A proline, lodged in a helix right beside a phenylalanine, is the most distinctive residue at this site on the target, a GntR C-terminal domain-containing protein from Gammaproteobacteria. The binder is a 64-residue minibinder that meets it with two helices. Every structure and binding effect here is computed, not measured.

Target sequence: MQEYWNYLDSQLLDWLIDMEKTEHLYQEFLSLRKAIEPEACACAARNATVEQRMQLSALFQEMDRISKGFDHEGWVDADLEFHRLIFISTGNSFFLPFANVLTTMFKSFFHHASKRGTTCIEEHRLIYEAIMAGNAEKARQASEELLNQSDQELEAIQQ

Starting binder: MKYSRKELKELIAENEKKVEDYISQIFEASAEDDPDDDEIDELIAMLKNAVVNWLAAEFALLLQ

Structure prediction before any mutation:
């Protein structure tokens, strides 16, 4: 629930409206991610090559190590590469144009809108393990769970 | 082909930077004491246009 606001000044009302536009833009972006990323994870679980699985394993081990420290920027970069590699590993080249665009938009939003955050390492582990096991439905569900966590983080910020 | 691979990579880099810059400018404009609604709306439109141009260049590169 929003904090009580004093409405004695029309400039305060204008400020509230503009904050809403940036939150709305982020929600539009998150909605697009929810439409695309779970399917990319499912496709990667089905189609990733041995080499791509090795690359994903190496990257996840790096993410796990980073998550135990206080390297926020290192985590963001590793997280972006994790999701990019999943798009590359789908076996469907129509995902490749989205890999770069979505990851750059997320990084830019995170740099400017980040107020509070966790690494969500356990949610990423679920995706990683499902892809390694070749379990497309678990990979999809794990991706959906991670994205729902992002939605909850945004709601907590607005609290 | 209208664009070479090199030209497409340059368009990709150009629009990637525009996306980063427009997102930054949107947040800066929204944080002003007296935000300009029309300016923010225009920045959002330019951001979305840059995303479209970026995707178009990425797909064009994919098809080569």
């Amino acid at each position: 629930m929003q904090e009580y606001w004093n409405y004695l000044d029309s400039q305060l009302l204008d400020w509230l409206i503009d904050m809403e536009k940036t939150e709305h833009l982020y929600q539009e972006f998150l909605s697009l991610r929810k439409a695309i990323e779970p399917e990319a994870c499912a496709c990667a679980a089905r189609n990733a090559t041995v080499e791509q699985r090795m690359q994903l394993s190496a990257l996840f081990q790096e993410m796990d190590r980073i998550s135990k420290g206080f390297d926020h920027e290192g985590w963001v970069d590793a997280d972006l590469e994790f999701h990019r590699l999943i798009f590359i590993s789908t076996g469907n080249s129509f995902f490749l144009p989205f890999a770069n665009v979505l990851t750059t938009m997320f990084k830019s939003f995170f740099h400017h809108a980040s107020k509070r955050g966790t690494t969500c390492i356990e949610e990423h582990r679920l995706i990683y393990e499902a892809i390694m096991a070749g379990n497309a439905e678990k990979a999809r569900q794990a991706s959906e769970e991670l994205l729902n966590q992002s939605d909850q983080e945004l709601e907590a910020i607005q609290q | 082909m209208k664009y070479s691979r090199k030209e497409l990579k340059e368009l990709i880099a150009e629009n990637e930077k525009k996306v980063e810059d427009y997102i930054s400018q949107i947040f800066e404009a929204s944080a002003e004491d007296d935000p300009d609604d029309d300016e923010i709306d225009e920045l959002i439109a330019m951001l979305k246009n840059a995303v479209v141009n970026w995707l178009a260049a990425e797909f064009a590169l994919l098809l080569q």

Each trial is compared with the parent, meaning the best design so far.

Due to Ser30Glu, in the binder's first helix, the predicted interaction is reinforced. Serine only grazes target Asp18 and Thr22. Glutamate lies against target Glu20, Lys21 and Thr22, hydrogen bonding to the Thr22 side chain and the backbone of Lys21 and Thr22. Its longer reach probably brings the carboxylate to these donors. This variant becomes the parent.

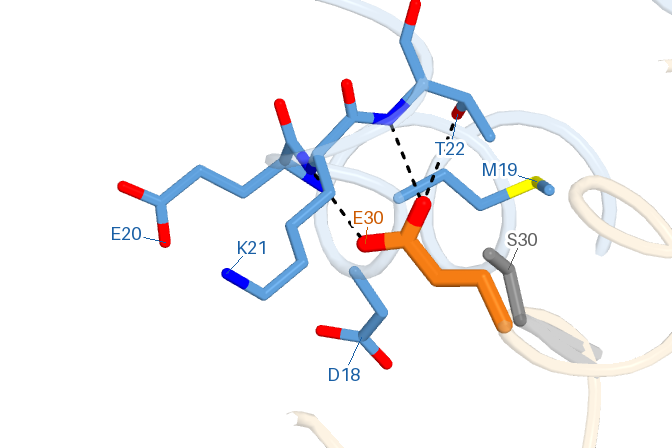
Ser30Glu beside target Asp18 to Thr22, with the old side chain gray, the new one orange and target residues blue. Dashes in these pictures mark polar contacts in a single prediction; only those that persist from model to model count as bonds in the text.

The Ile44Leu variant, changed in the second helix, is seemingly a weaker binder in the model. Leucine keeps isoleucine's contact with target Leu25 and adds Lys21, while binder Ile23 trades target Phe109 for Met105. The contacts don't readily explain the loss.

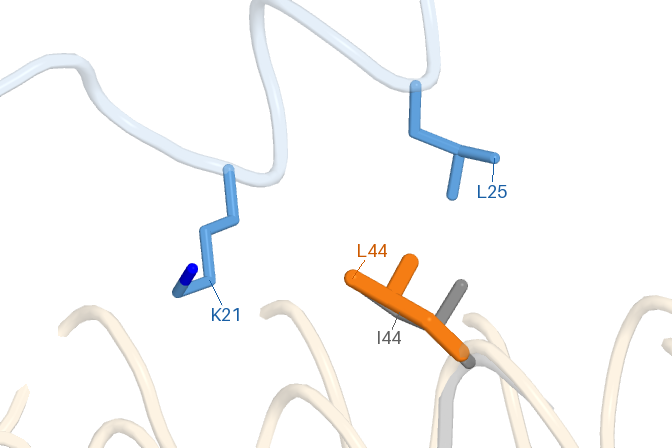
Ile44Leu with target Lys21 and Leu25.

The verdict on Ile40Leu with Asp41Thr, both in the second helix, is greatly reduced predicted binding. Position 40 goes from resting on target Lys21 to skimming it, and the salt bridge from position 41 to that lysine becomes a hydrogen bond. Binder Glu30 also loses hold of Lys21. Either change could be responsible.

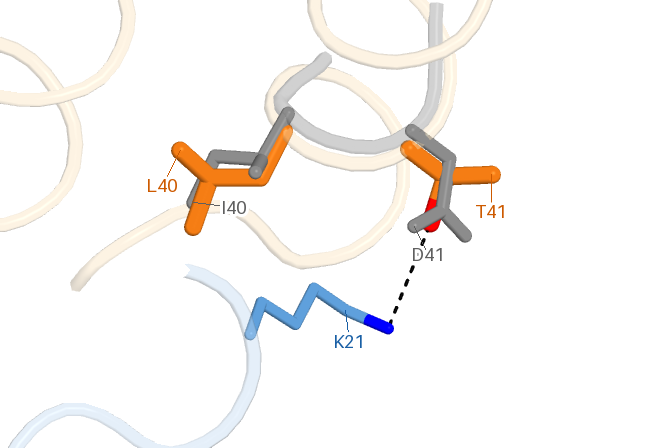
Ile40Leu and Asp41Thr with target Lys21.

Ile44Gln makes predicted binding much weaker. The variant has no reliable modelled pose, so its contacts are unknown, but a polar amide is plausibly a poor substitute for isoleucine against target Leu25.

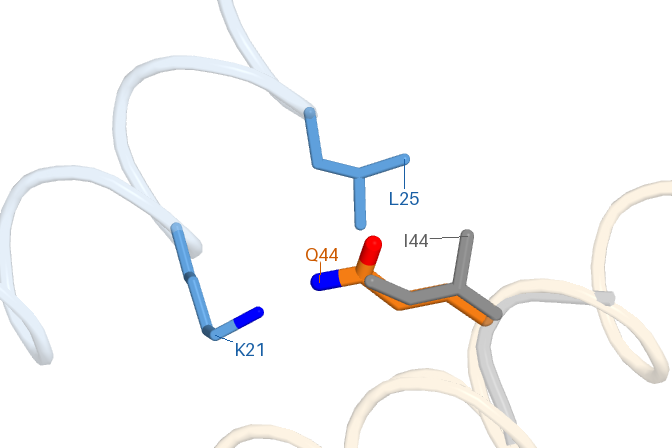
Ile44Gln with target Lys21 and Leu25.

Due to Glu20Leu with Glu30Asp, both in the first helix, the modelled interaction is undermined. Leucine still sits on target Thr104. Aspartate keeps a hydrogen bond to target Thr22 but loses glutamate's backbone bonds, and binder Glu16 stops bonding to Thr104. The shorter acid may lack reach, though the changes can't be separated.

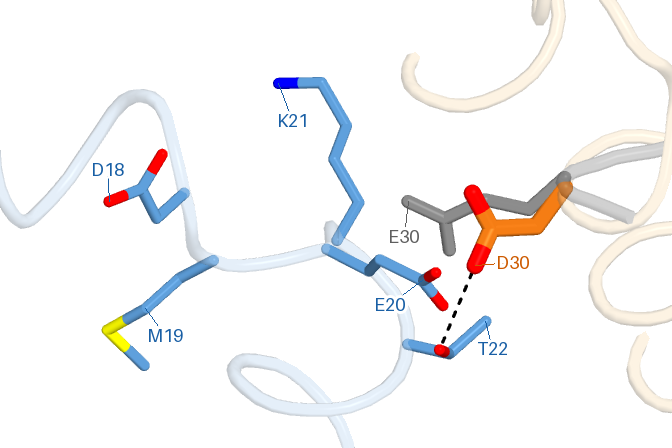
Glu30Asp with target Asp18 to Thr22.

The variant with Glu16His and Glu30Leu in the first helix is seemingly a far weaker binder when modelled, and its placement is uncertain. In the parent, these glutamates hydrogen bond to target Thr104 and around Thr22, respectively. Leucine's side chain cannot hydrogen bond, but histidine may share the blame.

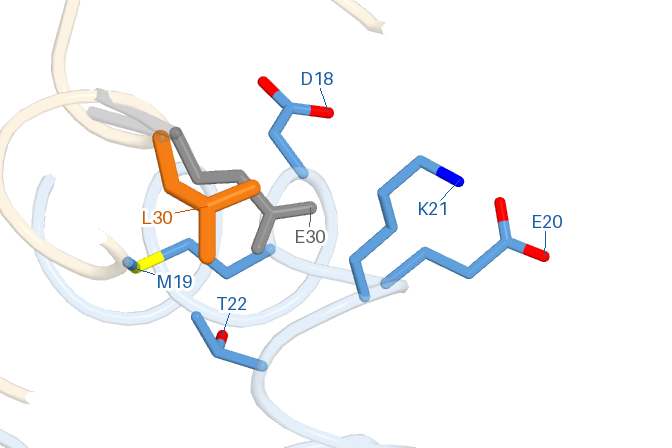
Glu30Leu, laid onto the parent's pose, with target Asp18 to Thr22.

The verdict on Glu16Ala with Leu62Val is reduced predicted binding. Alanine gives up the hydrogen bond to target Thr104 and makes no lasting contact. Valine, near the end of the second helix, keeps target Ser93 and Pro97 and adds Leu96. The missing bond is a plausible cause, though it isn't tested alone.

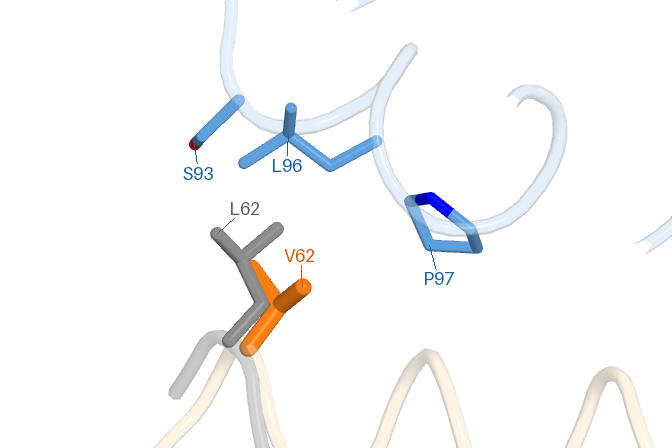
Leu62Val with target Ser93, Leu96 and Pro97.

Glu30Arg makes computed binding much weaker, and no dependable pose emerges. Arginine replaces a hydrogen bond acceptor with a bulky, positive donor, which probably suits neither the target's backbone amides nor nearby Lys21.

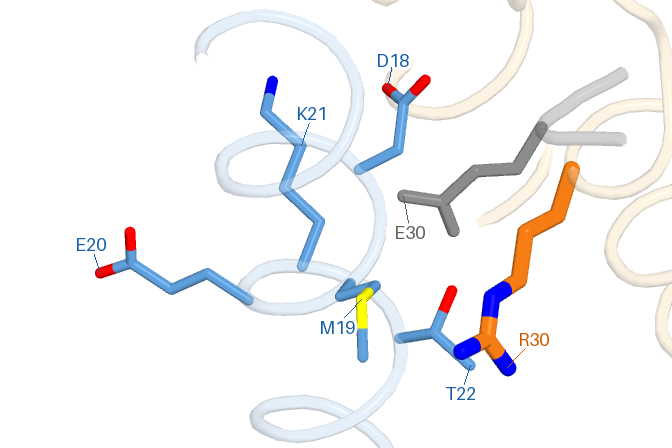
Glu30Arg with target Asp18 to Thr22.

Due to Phe59Ile, in the second helix, the predicted interaction is severely undermined. Phenylalanine covers target Pro97 and Phe98, whereas isoleucine reaches only the proline, suggesting that the ring is needed to span this patch. Far away, binder Glu30 also loses its hydrogen bonds to target Thr22.

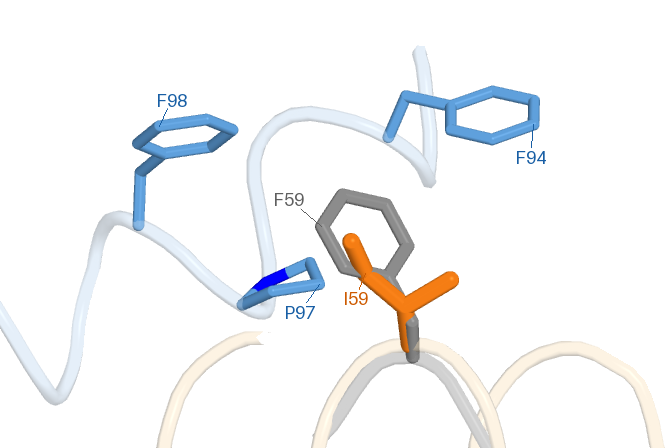
Phe59Ile with target Phe94, Pro97 and Phe98.

The Ile23Leu variant, modelled with the target, is seemingly no different as a binder. This first-helix position still touches target Ser108 and Phe109 and picks up Met105, so a similarly sized aliphatic side chain appears to serve equally well. The parent keeps isoleucine.

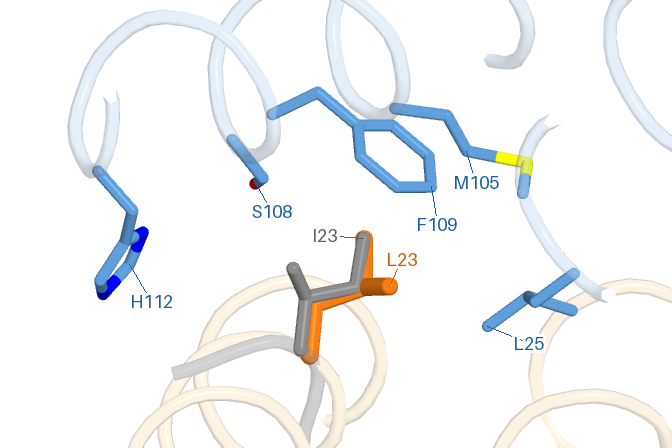
Ile23Leu with target Met105, Ser108 and Phe109.

The verdict on Ile23Tyr is sharply reduced predicted binding. Tyrosine retains target Ser108 and Phe109 and extends to Leu25 and His112, but binder Phe27 loses target Thr22 and Phe109. The larger ring may crowd its neighbour.

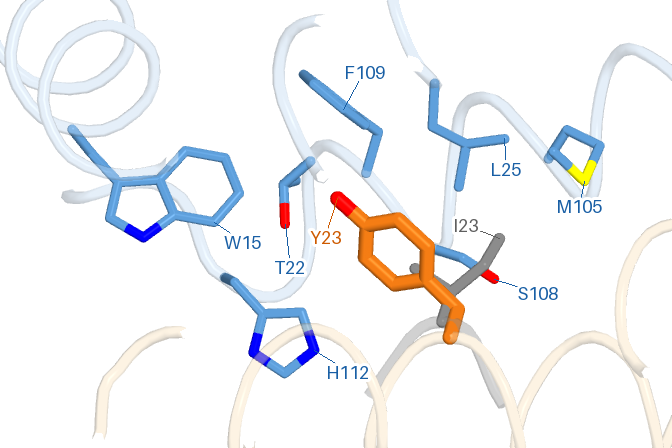
Ile23Tyr with target Leu25, Ser108, Phe109 and His112.

Ile44Phe makes predicted binding much weaker, leaving no trustworthy pose to inspect. With leucine and glutamine also falling short, the space beside target Leu25 seems to favor isoleucine's particular shape, beyond simple hydrophobicity.

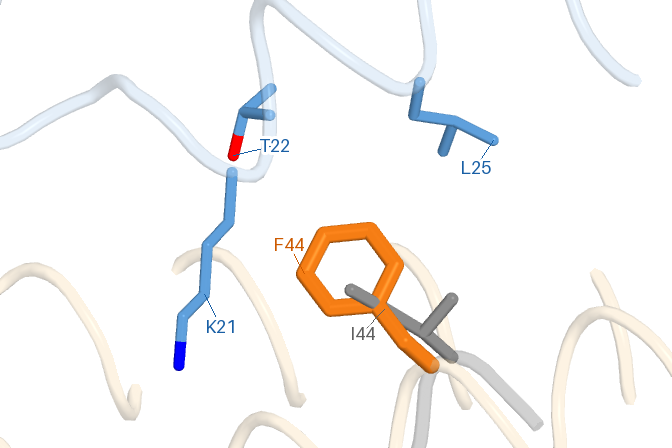
Ile44Phe with target Lys21, Thr22 and Leu25.

Due to Glu20Ser with Glu30Thr, the computed interaction is heavily undermined. Serine makes only glancing contact with target Thr104, where glutamate rested, and threonine forfeits the hydrogen bonds around target Thr22. Binder Asp37 also ends up near the like-charged target Asp18. Both replacements may be too short, but neither is isolated.

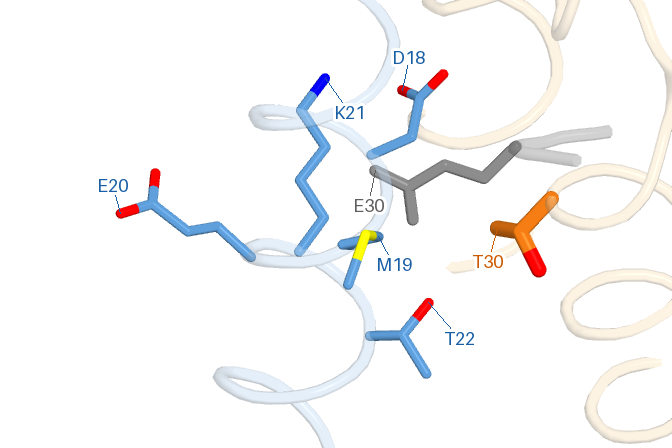
Glu30Thr with target Asp18 to Thr22.

The Leu55Pro variant is seemingly a far weaker binder in the modelled complex. Leucine, in the second helix, contacts target Pro97, Phe98 and Val101, while proline keeps only Val101. Proline also lacks a backbone amide hydrogen, so it may distort the helix as well as leave hydrophobic surface uncovered.

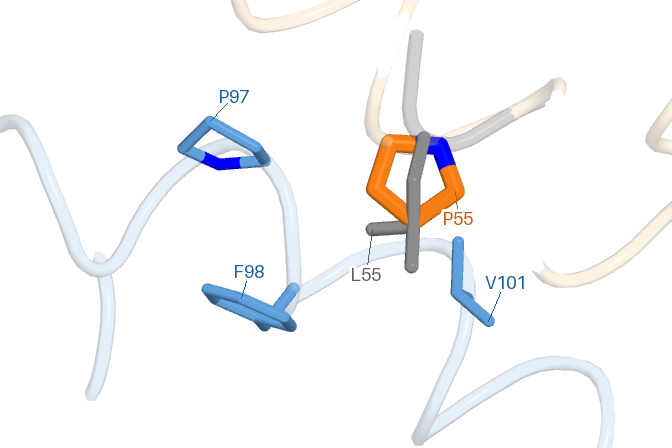
Leu55Pro with target Pro97, Phe98 and Val101.

The verdict on Phe27Ile, in the first helix, is improved predicted binding. Isoleucine keeps target Thr22 and His112 but exchanges Phe109 and Ala113 for Trp15 and Met19. Meanwhile binder Ile23 gains target Met105, and binder Phe59 gains target Phe94. The smaller side chain perhaps lets the helices settle more closely. This becomes the parent.

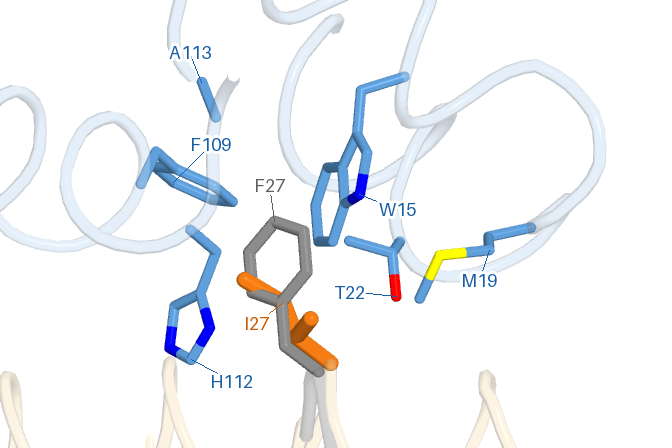
Phe27Ile with target Trp15, Met19, Thr22, Phe109 and His112.

Val51Phe with Trp54Met, both in the second helix, makes predicted binding stronger. Phenylalanine adds target Val101 to valine's contact with Met105, and methionine keeps tryptophan's partners, target Asn100, Val101 and Thr104. Binder Val19 now meets Thr104, while binder Glu20 leaves it. Shrinking one side chain may make room for the other, but neither can be credited alone. Both are kept.

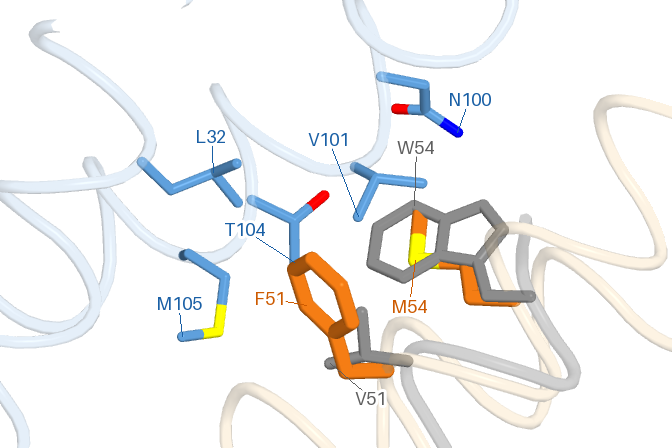
Val51Phe and Trp54Met with target Asn100, Val101, Thr104 and Met105.

That variant is the best overall, carrying Phe27Ile, Ser30Glu, Val51Phe and Trp54Met. It is predicted to bind far better than the starting design, with a confidently modelled interface.

Final binder: MKYSRKELKELIAENEKKVEDYISQIIEAEAEDDPDDDEIDELIAMLKNAFVNMLAAEFALLLQ

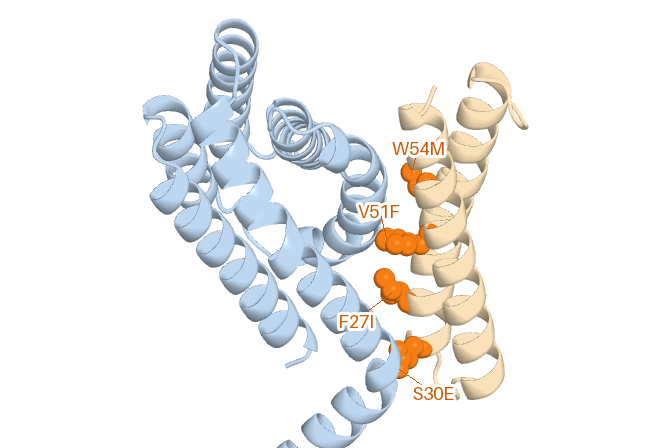
The whole final complex, with the target pale blue, the binder pale orange and the side chains changed from the start as orange spheres.

For this target, the predictions favor polar anchoring at one end of a hydrophobic interface. Binder position 30 does best as glutamate, hydrogen bonding to target Thr22 and the adjoining backbone. Binder Ile40 and Asp41 look worth keeping against target Lys21, and binder Lys48 pairs with target Glu28, though it is never varied.

Along the hydrophobic stretch, they favor binder Leu55 and Phe59 over target Pro97 and Phe98, and the Phe51 and Met54 pair over target Val101, Thr104 and Met105. Medium aliphatic side chains suit the rest: isoleucine or leucine at binder position 23, and isoleucine at 27 and 44, although Ile44 shows no steady target contact in the final model.

They argue against arginine at binder position 30, tyrosine at 23, leucine, glutamine or phenylalanine at 44, proline at 55 and isoleucine at 59. Touching more target residues does not by itself earn better predicted binding.